Q: A tyrosine in one strand of the target, a DUF4249 family protein from Bacteroidota, offers both its ring and its backbone to a nanobody. How does the nanobody engage this site?

Target sequence: MKHYLIIFLSCFFISCDPEENDLGPNFIDPNPNDVEIRIKNKTSYLLDSVYINTSGGESLYGNLSLFERSSYSSFRFAYPIFNIKFKVAEKKFSYTPASYDGEEKIANGKYTLEISEIDTSAISFSYFLNED

Starting nanobody: QVQLVESGGSLVQPGGSLRLSCAASGRTRLLGNMGWFRQAPGKEREFVAAIRLRGGTTNYADSAKGRFTLSRDNTKNTVYLQMNSLKPDDTAVYYCAATKRHTPYYYEEIFDYWGQGTQVTVSS

Predicted complex (target, then binder):
């Protein structure tokens, strides 16, 4: 299941590949999830509804307490920049790339997205993607 | 992991112009911001200008606003500092700096990678 896990209903809860079709005994997923990303909250704020979309998938990480690190989520691919959303005390924070023109996909592997330097008055934050 | 190489520093008369370049090489895919700092003799290194490499804003020190323009070549991780109306007070070693951090901030401690510097001298 990858051949069973991807039978159709998993698409609703997690980014999934809709090409998960009739799977024979020798099926190989044509879009394996080889980029793993976890979130590290480097601030003293509670981060609510943490979400990313890498174009290679999306994941809802939920809430992250002060200085908490999430588990990894898997994505088919990612760019060095991607969509990030979260809340602090109901204030919405986001970063959305205008385009991916000129960007190359990052290498397969494990990464930690560190969120830092939140300013709740300016509605701004810093982040960087660290290779694990 | 990331190397920065500055070029374009020269001797110029007051009122003149120079264009500095900084080329980033190595593991540059994860760079977030690049910028320029300068250090005059006997002074602390100070911020000049910075840019967010992906669709971000440019930020300038007050001493640079209106005279300097920071731009980038999207295809080569190269940034340029066009310096116009140069004054003797602009004499300094100019350093390129970069960080993996995607940040609206430009204080020196954010920047992890530094070039060796290029000398700009403004005198008659």
């Amino acid at each position: 299941m990858k051949h069973y896990l991807i039978i159709f209903l998993s698409c609703f809860f997690i980014s999934c590949d809709p090409e998960e079709n009739d799977l024979g005994p020798n099926f190989i997923d044509p879009n394996p999830n080889d980029v793993e990303i976890r979130i590290k909250n480097k601030t003293s704020y509670l981060l609510d509804s943490v979400y990313i979309n890498t174009s290679g998938g999306e994941s809802l990480y939920g809430n992250l307490s002060l200085f908490e690190r999430s588990s990894y989520s898997s994505f088919r691919f990612a760019y060095p920049i991607f969509n990030i959303k979260f809340k602090v005390a109901e204030k919405k924070f986001s970063y959305t790339p205008a385009s991916y023109d000129g960007e190359e996909k990052i290498a397969n592997g494990k990464y930690t997205l560190e969120i830092s330097e939140i300013d709740t008055s300016a509605i701004s934050f810093s982040y960087f993607l660290n290779e694990d | 992991q990331v190397q920065l190489v500055e070029s374009g520093g020269s001797l110029v008369q007051p009122g003149g112009s120079l264009r500095l370049s900084c080329a980033a090489s190595g593991r540059t895919r994860l760079l977030g911001n690049m910028g320029w700092f300068r250090q005059a003799p006997g002074k602390e290194r100070e911020f000049v200008a910075a840019i967010r490499l992906r669709g971000g804003t440019t930020n300038y020190a007050d001493s640079a606003k209106g005279r300097f323009t920071l731009s980038r070549d999207n295809t080569k991780n190269t940034v340029y500092l066009q310096m116009n109306s140069l004054k003797p007070d602009d004499t300094a070693v100019y350093y390129c700096a970069a960080t993996k951090r995607h940040t609206p901030y430009y204080y020196e401690e954010i920047f992890d990678y530094w070039g060796q510097g290029t000398q700009v001298t403004v005198s008659s």

A: With each chain numbered sequentially, that tyrosine is the target's Y127. The nanobody's CDR3 lies along its strand and reaches the target's E117, while CDR1 and CDR2 meet the target's P80, I81, E103 and E131. All structures and outcomes here are model predictions, and experiments might show something different.

Q: Each round makes replacements in the template, the best nanobody so far. What comes of H102K in CDR3? The histidine rests against the target's Y127, and their backbones share a hydrogen bond.

A: It underperforms badly in silico, with no reliable placement on the target. Lysine has the same backbone groups, so the missing ring is the likelier cause.

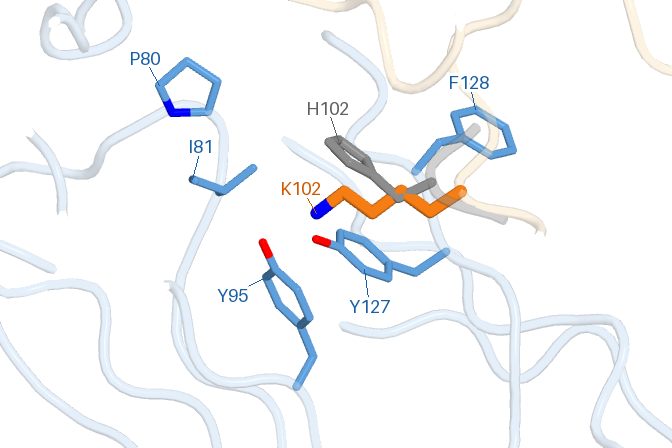
H102K is overlaid on the template's pose near target Y127 and F128, with the old side chain gray, the new one orange and target residues blue. Dashes in these pictures mark polar contacts in a single prediction; some don't hold up in repeat predictions, and the text doesn't count them.

Q: What about Y105D? This CDR3 tyrosine lies against the target's E117 and hydrogen-bonds to that residue's backbone and to target S124.

A: The variant underperforms in silico and finds no dependable pose. Aspartate is short and probably brings unwelcome negative charge toward the target's E117 and D119.

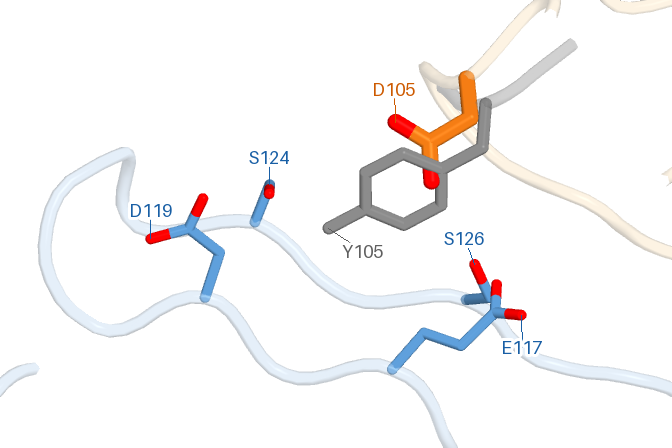
Y105D is shown with target E117, D119 and S124.

Q: Take R27F+R54S+K100L+P104S. R27 in CDR1 forms a salt bridge with target E131, and R54 in CDR2 forms one with target E103 while contacting it and I81. In CDR3, K100 leans on target F128, and P104 grazes target S124 to S126.

A: Together they underperform heavily in silico, leaving the binding mode unresolved. Much positive charge disappears beside an acidic surface, but no single replacement can be blamed.

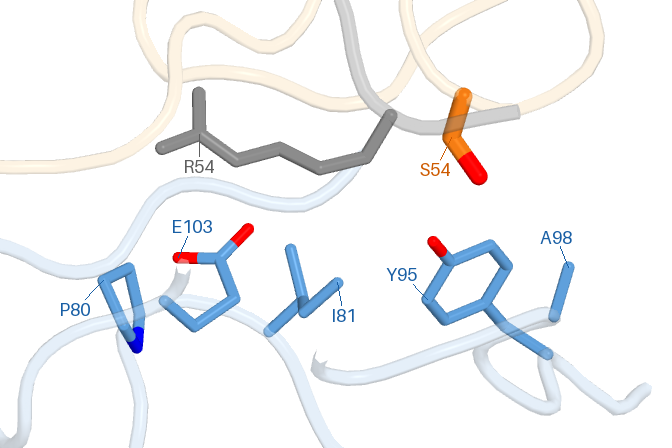
R54S is shown with target P80, I81 and E103.

Q: And T103D, where the CDR3 threonine hydrogen-bonds to the target's S126?

A: This underperforms by a wide margin in silico, without a convincing complex. Aspartate cannot donate a hydrogen bond as a hydroxyl does, and the target's nearby E117 may repel it.

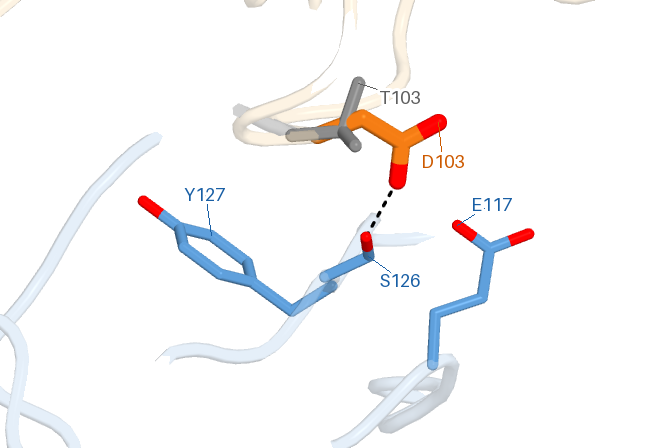
T103D is shown with target E117, S126 and Y127.

Q: How does Y105R fare, replacing the tyrosine that contacts target E117 and S124?

A: It runs about level in silico, so the template stays. Arginine still lies against target E117 but loses the hydrogen bonds, while the nanobody's T103 gains contact with target S126. A long side chain may partly stand in for the ring.

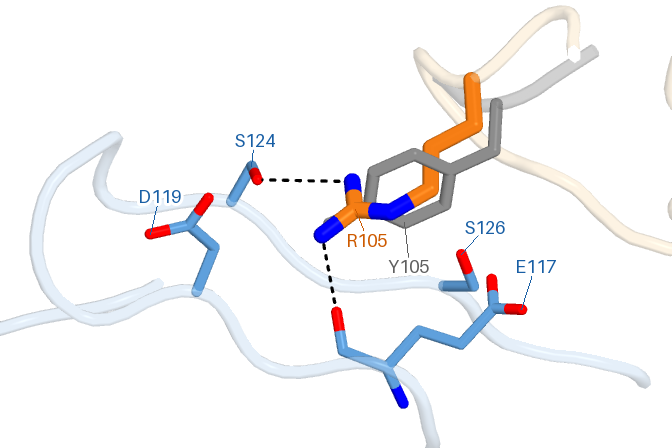
Y105R is shown with target E117, D119 and S124.

Q: What if Y105T replaces that same tyrosine against target E117?

A: Threonine underperforms in silico, and its placement is uncertain. It keeps a hydroxyl but presumably lacks the reach to cover the glutamate.

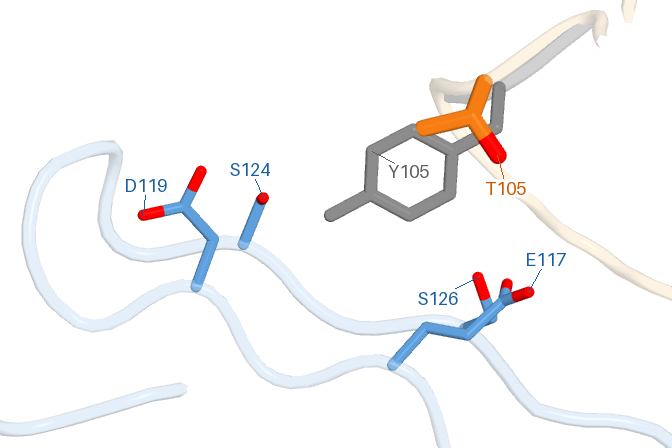
Y105T is shown with target E117, S124 and S126.

Q: What does R27Q do to CDR1, given the arginine's salt bridge with target E131?

A: It outperforms the template in silico and is carried forward. Glutamine makes no lasting contact with the target, so its contacts don't explain the gain. In this template the nanobody's R29 pairs with target E131, which may make R27 dispensable.

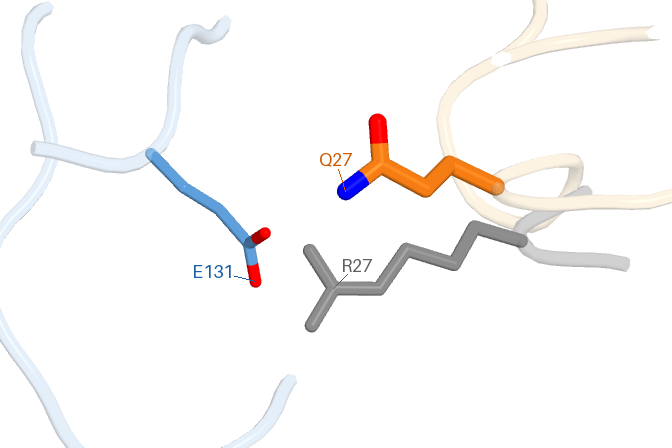
R27Q is shown with target E131.

Q: Consider L30S+R52V+K100Y+I110N. L30 in CDR1 sits against target P80 and E131, and K100 against target F128. R52 in CDR2 only brushes target Y95, as I110 in CDR3 does target E117.

A: In silico, the set underperforms severely, and no clear pose emerges. Losing leucine's nonpolar bulk could contribute, though the replacements cannot be separated here.

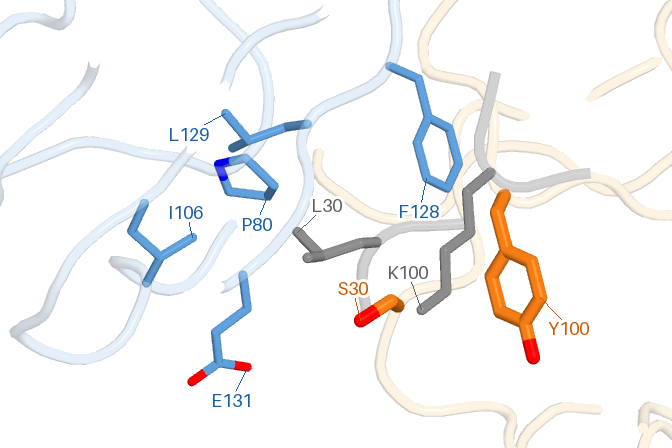
K100Y and L30S are shown with target P80, F128 and E131.

Q: What happens with R29I, which removes the CDR1 arginine paired with target E131?

A: The in silico result is about even, and the template keeps R29. Isoleucine settles against target P80, E104 and I106. The nanobody's T103 gains a hydrogen bond to target E117, while its Y105 loses those to target E117 and S124. Nonpolar contact seems to offset the lost salt bridge.

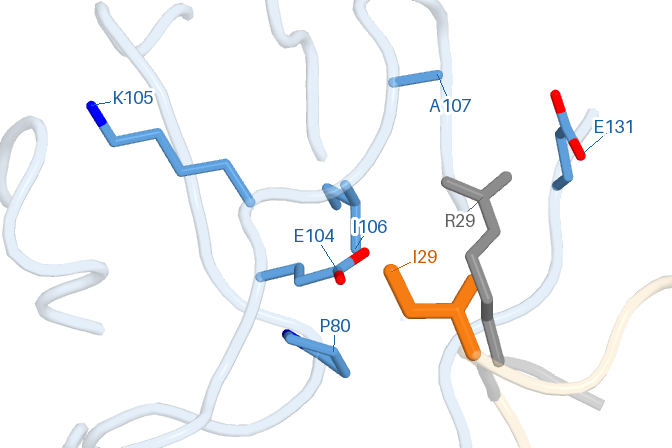
R29I is shown with target P80, E104, I106 and E131.

Q: How about H102R, at the histidine that lies along target Y127 and bonds to its backbone?

A: Arginine underperforms sharply in silico, with no trustworthy docking. As with lysine, a long charged chain seems a poor substitute for a compact ring beside the tyrosine.

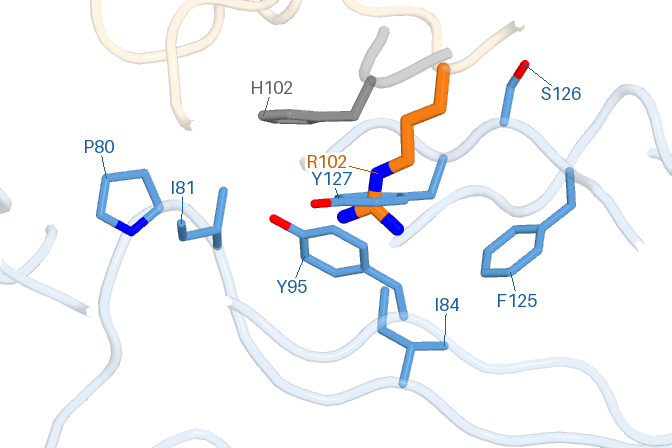
H102R is overlaid on the template's pose near target Y95 and Y127.

Q: Suppose the round is R52P+R54S+K100E+Y105R. R52 skims target Y95, R54 contacts target I81 and pairs with E103, K100 rests on target F128, and Y105 meets target E117 and S124.

A: The combination underperforms greatly in silico and has no settled orientation. Proline may distort CDR2, and glutamate may be repelled by target E131, but the individual effects are unknown.

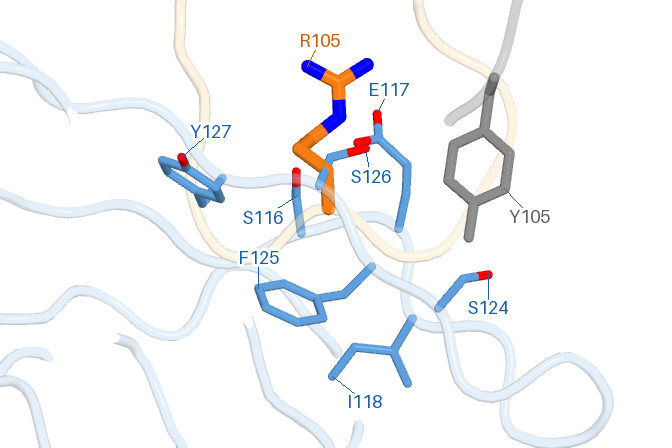
Y105R is overlaid on the template's pose near target E117, S124 and S126.

Q: What about L30Q alone, at the leucine touching target P80 and E131?

A: That replacement underperforms markedly in silico, giving no reliable complex. Glutamine is similar in size but polar, which suggests that this spot beside the target's proline needs a hydrophobic partner.

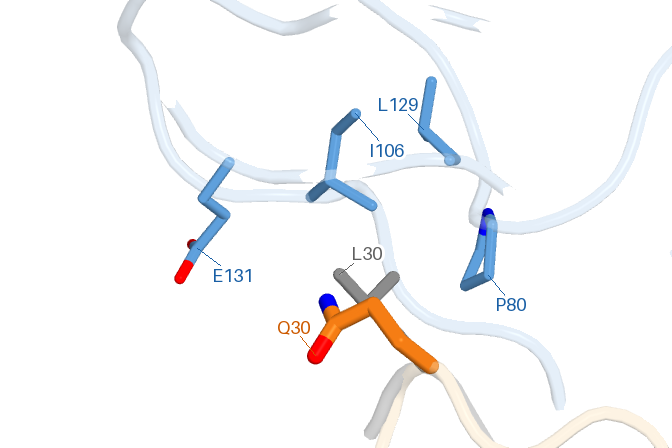
L30Q is overlaid on the template's pose near target P80, I106 and E131.

Q: And R101F? In the template, this CDR3 arginine lies against target E117 and S126 and forms a salt bridge with the glutamate.

A: Phenylalanine underperforms by far in silico, and the pose becomes uncertain. Its ring offers neither charge nor hydrogen bonds, probably a poor match for this polar patch.

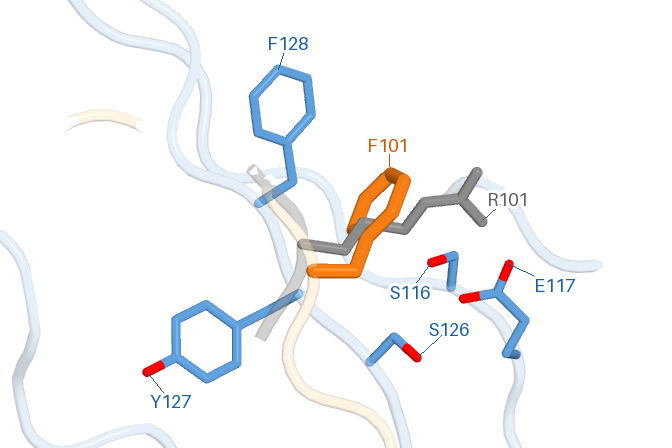
R101F is overlaid on the template's pose near target S116, E117 and S126.

Q: How does Y105R do on the template carrying Q27? The tyrosine still covers target E117 and hydrogen-bonds to its backbone and to target S124.

A: Here it underperforms strongly in silico, with no dependable placement. The same replacement is neutral alongside R27, so its tolerance appears to depend on the background. The contacts don't show why.

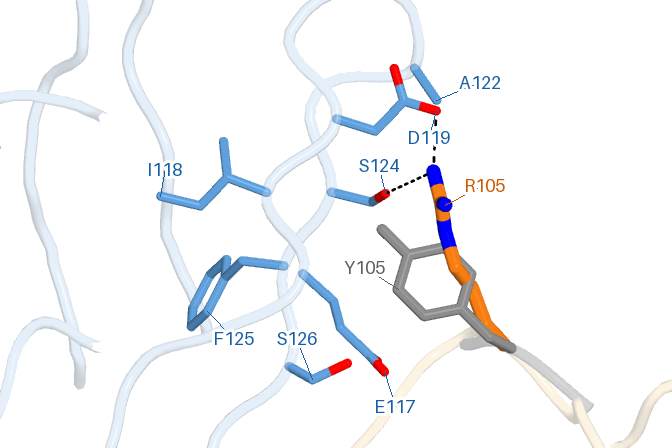
Y105R is shown with target E117, D119 and S124.

Q: What of K100Y+P104L+Y105F+I110R, all in CDR3? K100 contacts target F128, and Y105 target E117 and S124. P104 lightly touches target S124 to S126, and I110 just reaches target E117.

A: This group underperforms drastically in silico, its binding mode unresolved. Losing proline's rigidity, tyrosine's hydroxyl or lysine's charge could each matter, and the round cannot tell them apart.

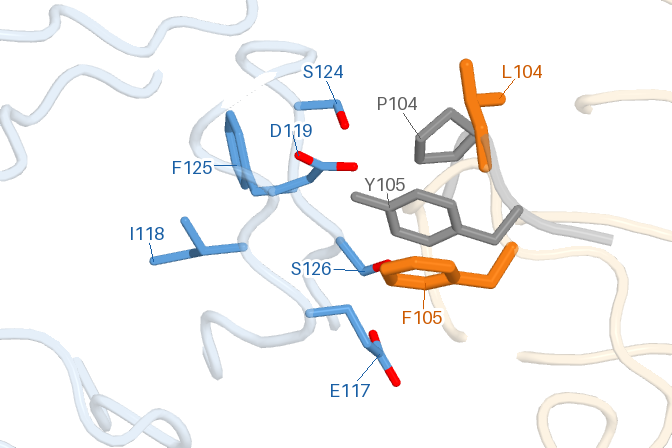
Y105F and P104L are overlaid on the template's pose near target E117, S124 and F125.

Q: What does R54H do? The CDR2 arginine contacts target I81 and E103, with a salt bridge to the latter.

A: It outperforms by a large margin in silico and becomes the template. Histidine keeps both partners, swaps the salt bridge for a hydrogen bond to target E103, and adds contact with target P80. A compact polar ring likely suits a spot where nonpolar residues adjoin an acid.

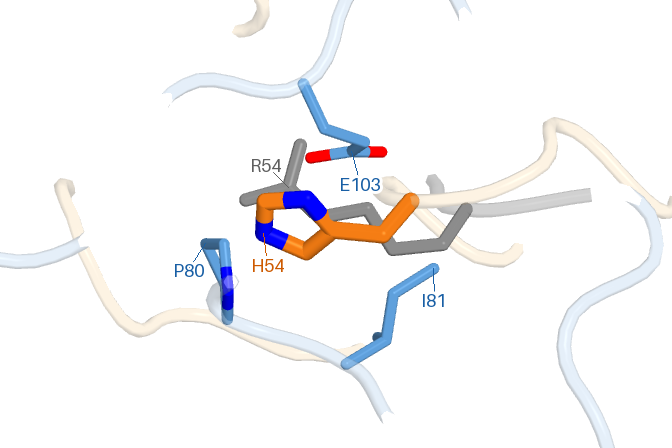
R54H is shown with target P80, I81 and E103.

Q: Then there is R29L+G32A+G55S+K100R. R29 pairs with target E131, and G32 in CDR1 has no persistent contact. G55 in CDR2 grazes target E103, and K100 lies on target F128.

A: In silico, this set outperforms the template and is kept. L29 nestles against target P80 and I106, while A32 and S55 make no steady contact. R100 stays on target F128, hydrogen-bonds to the backbone of target L129 and takes over the salt bridge with target E131.

Elsewhere, the nanobody's L30 gains contact with target P80, and its H102 adds a hydrogen bond to target Y127. R101 loses its close packing with target E117, T103 its packing with target S126, and Y105 its bond to the backbone of target E117. Covering the nonpolar patch while keeping the glutamate paired may explain the gain, though no replacement earns the credit alone.

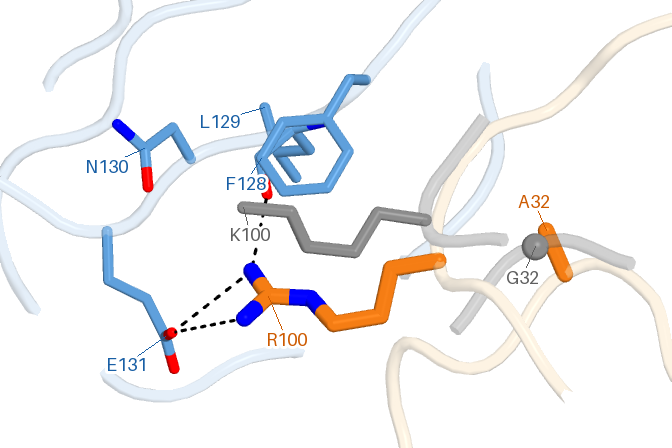
K100R and G32A are shown with target F128, L129 and E131.

Q: Which design is best overall?

A: The one carrying R27Q+R29L+G32A+R54H+G55S+K100R. It far outperforms the starting nanobody in silico, and its interface is predicted with confidence.

Final nanobody: QVQLVESGGSLVQPGGSLRLSCAASGQTLLLANMGWFRQAPGKEREFVAAIRLHSGTTNYADSAKGRFTLSRDNTKNTVYLQMNSLKPDDTAVYYCAATRRHTPYYYEEIFDYWGQGTQVTVSS

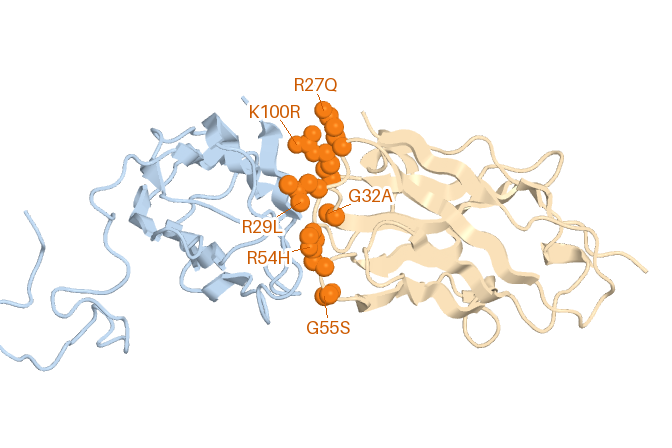
The final complex shows the target in pale blue and the nanobody in pale orange, with side chains that differ from the start as orange spheres.

Q: What does this target want from a binder?

A: The predictions favor a CDR3 fitted closely to the target's strand, with histidine at 102 against target Y127 and threonine at 103 bonding to target S126 and E117. They favor arginine at 101, which ends up beside target S116 and S126, and tyrosine at 105 over target E117. Arginine at 100 spans target F128 to E131, though its benefit is seen only in combination.

Around target P80, they favor leucine at 30 and accommodate a hydrophobic residue at 29. Histidine at 54 gives the largest single-replacement gain, joining that patch to target E103, which also forms a salt bridge with the nanobody's framework K76.

They disfavor aspartate at 103 or 105, threonine at 105, long basic side chains at 102, phenylalanine at 101 and glutamine at 30, while arginine at 105 is unreliable. Although the site is acidic, positive charge is not always preferred: the modelled design improves on giving up the arginines at 27 and 54.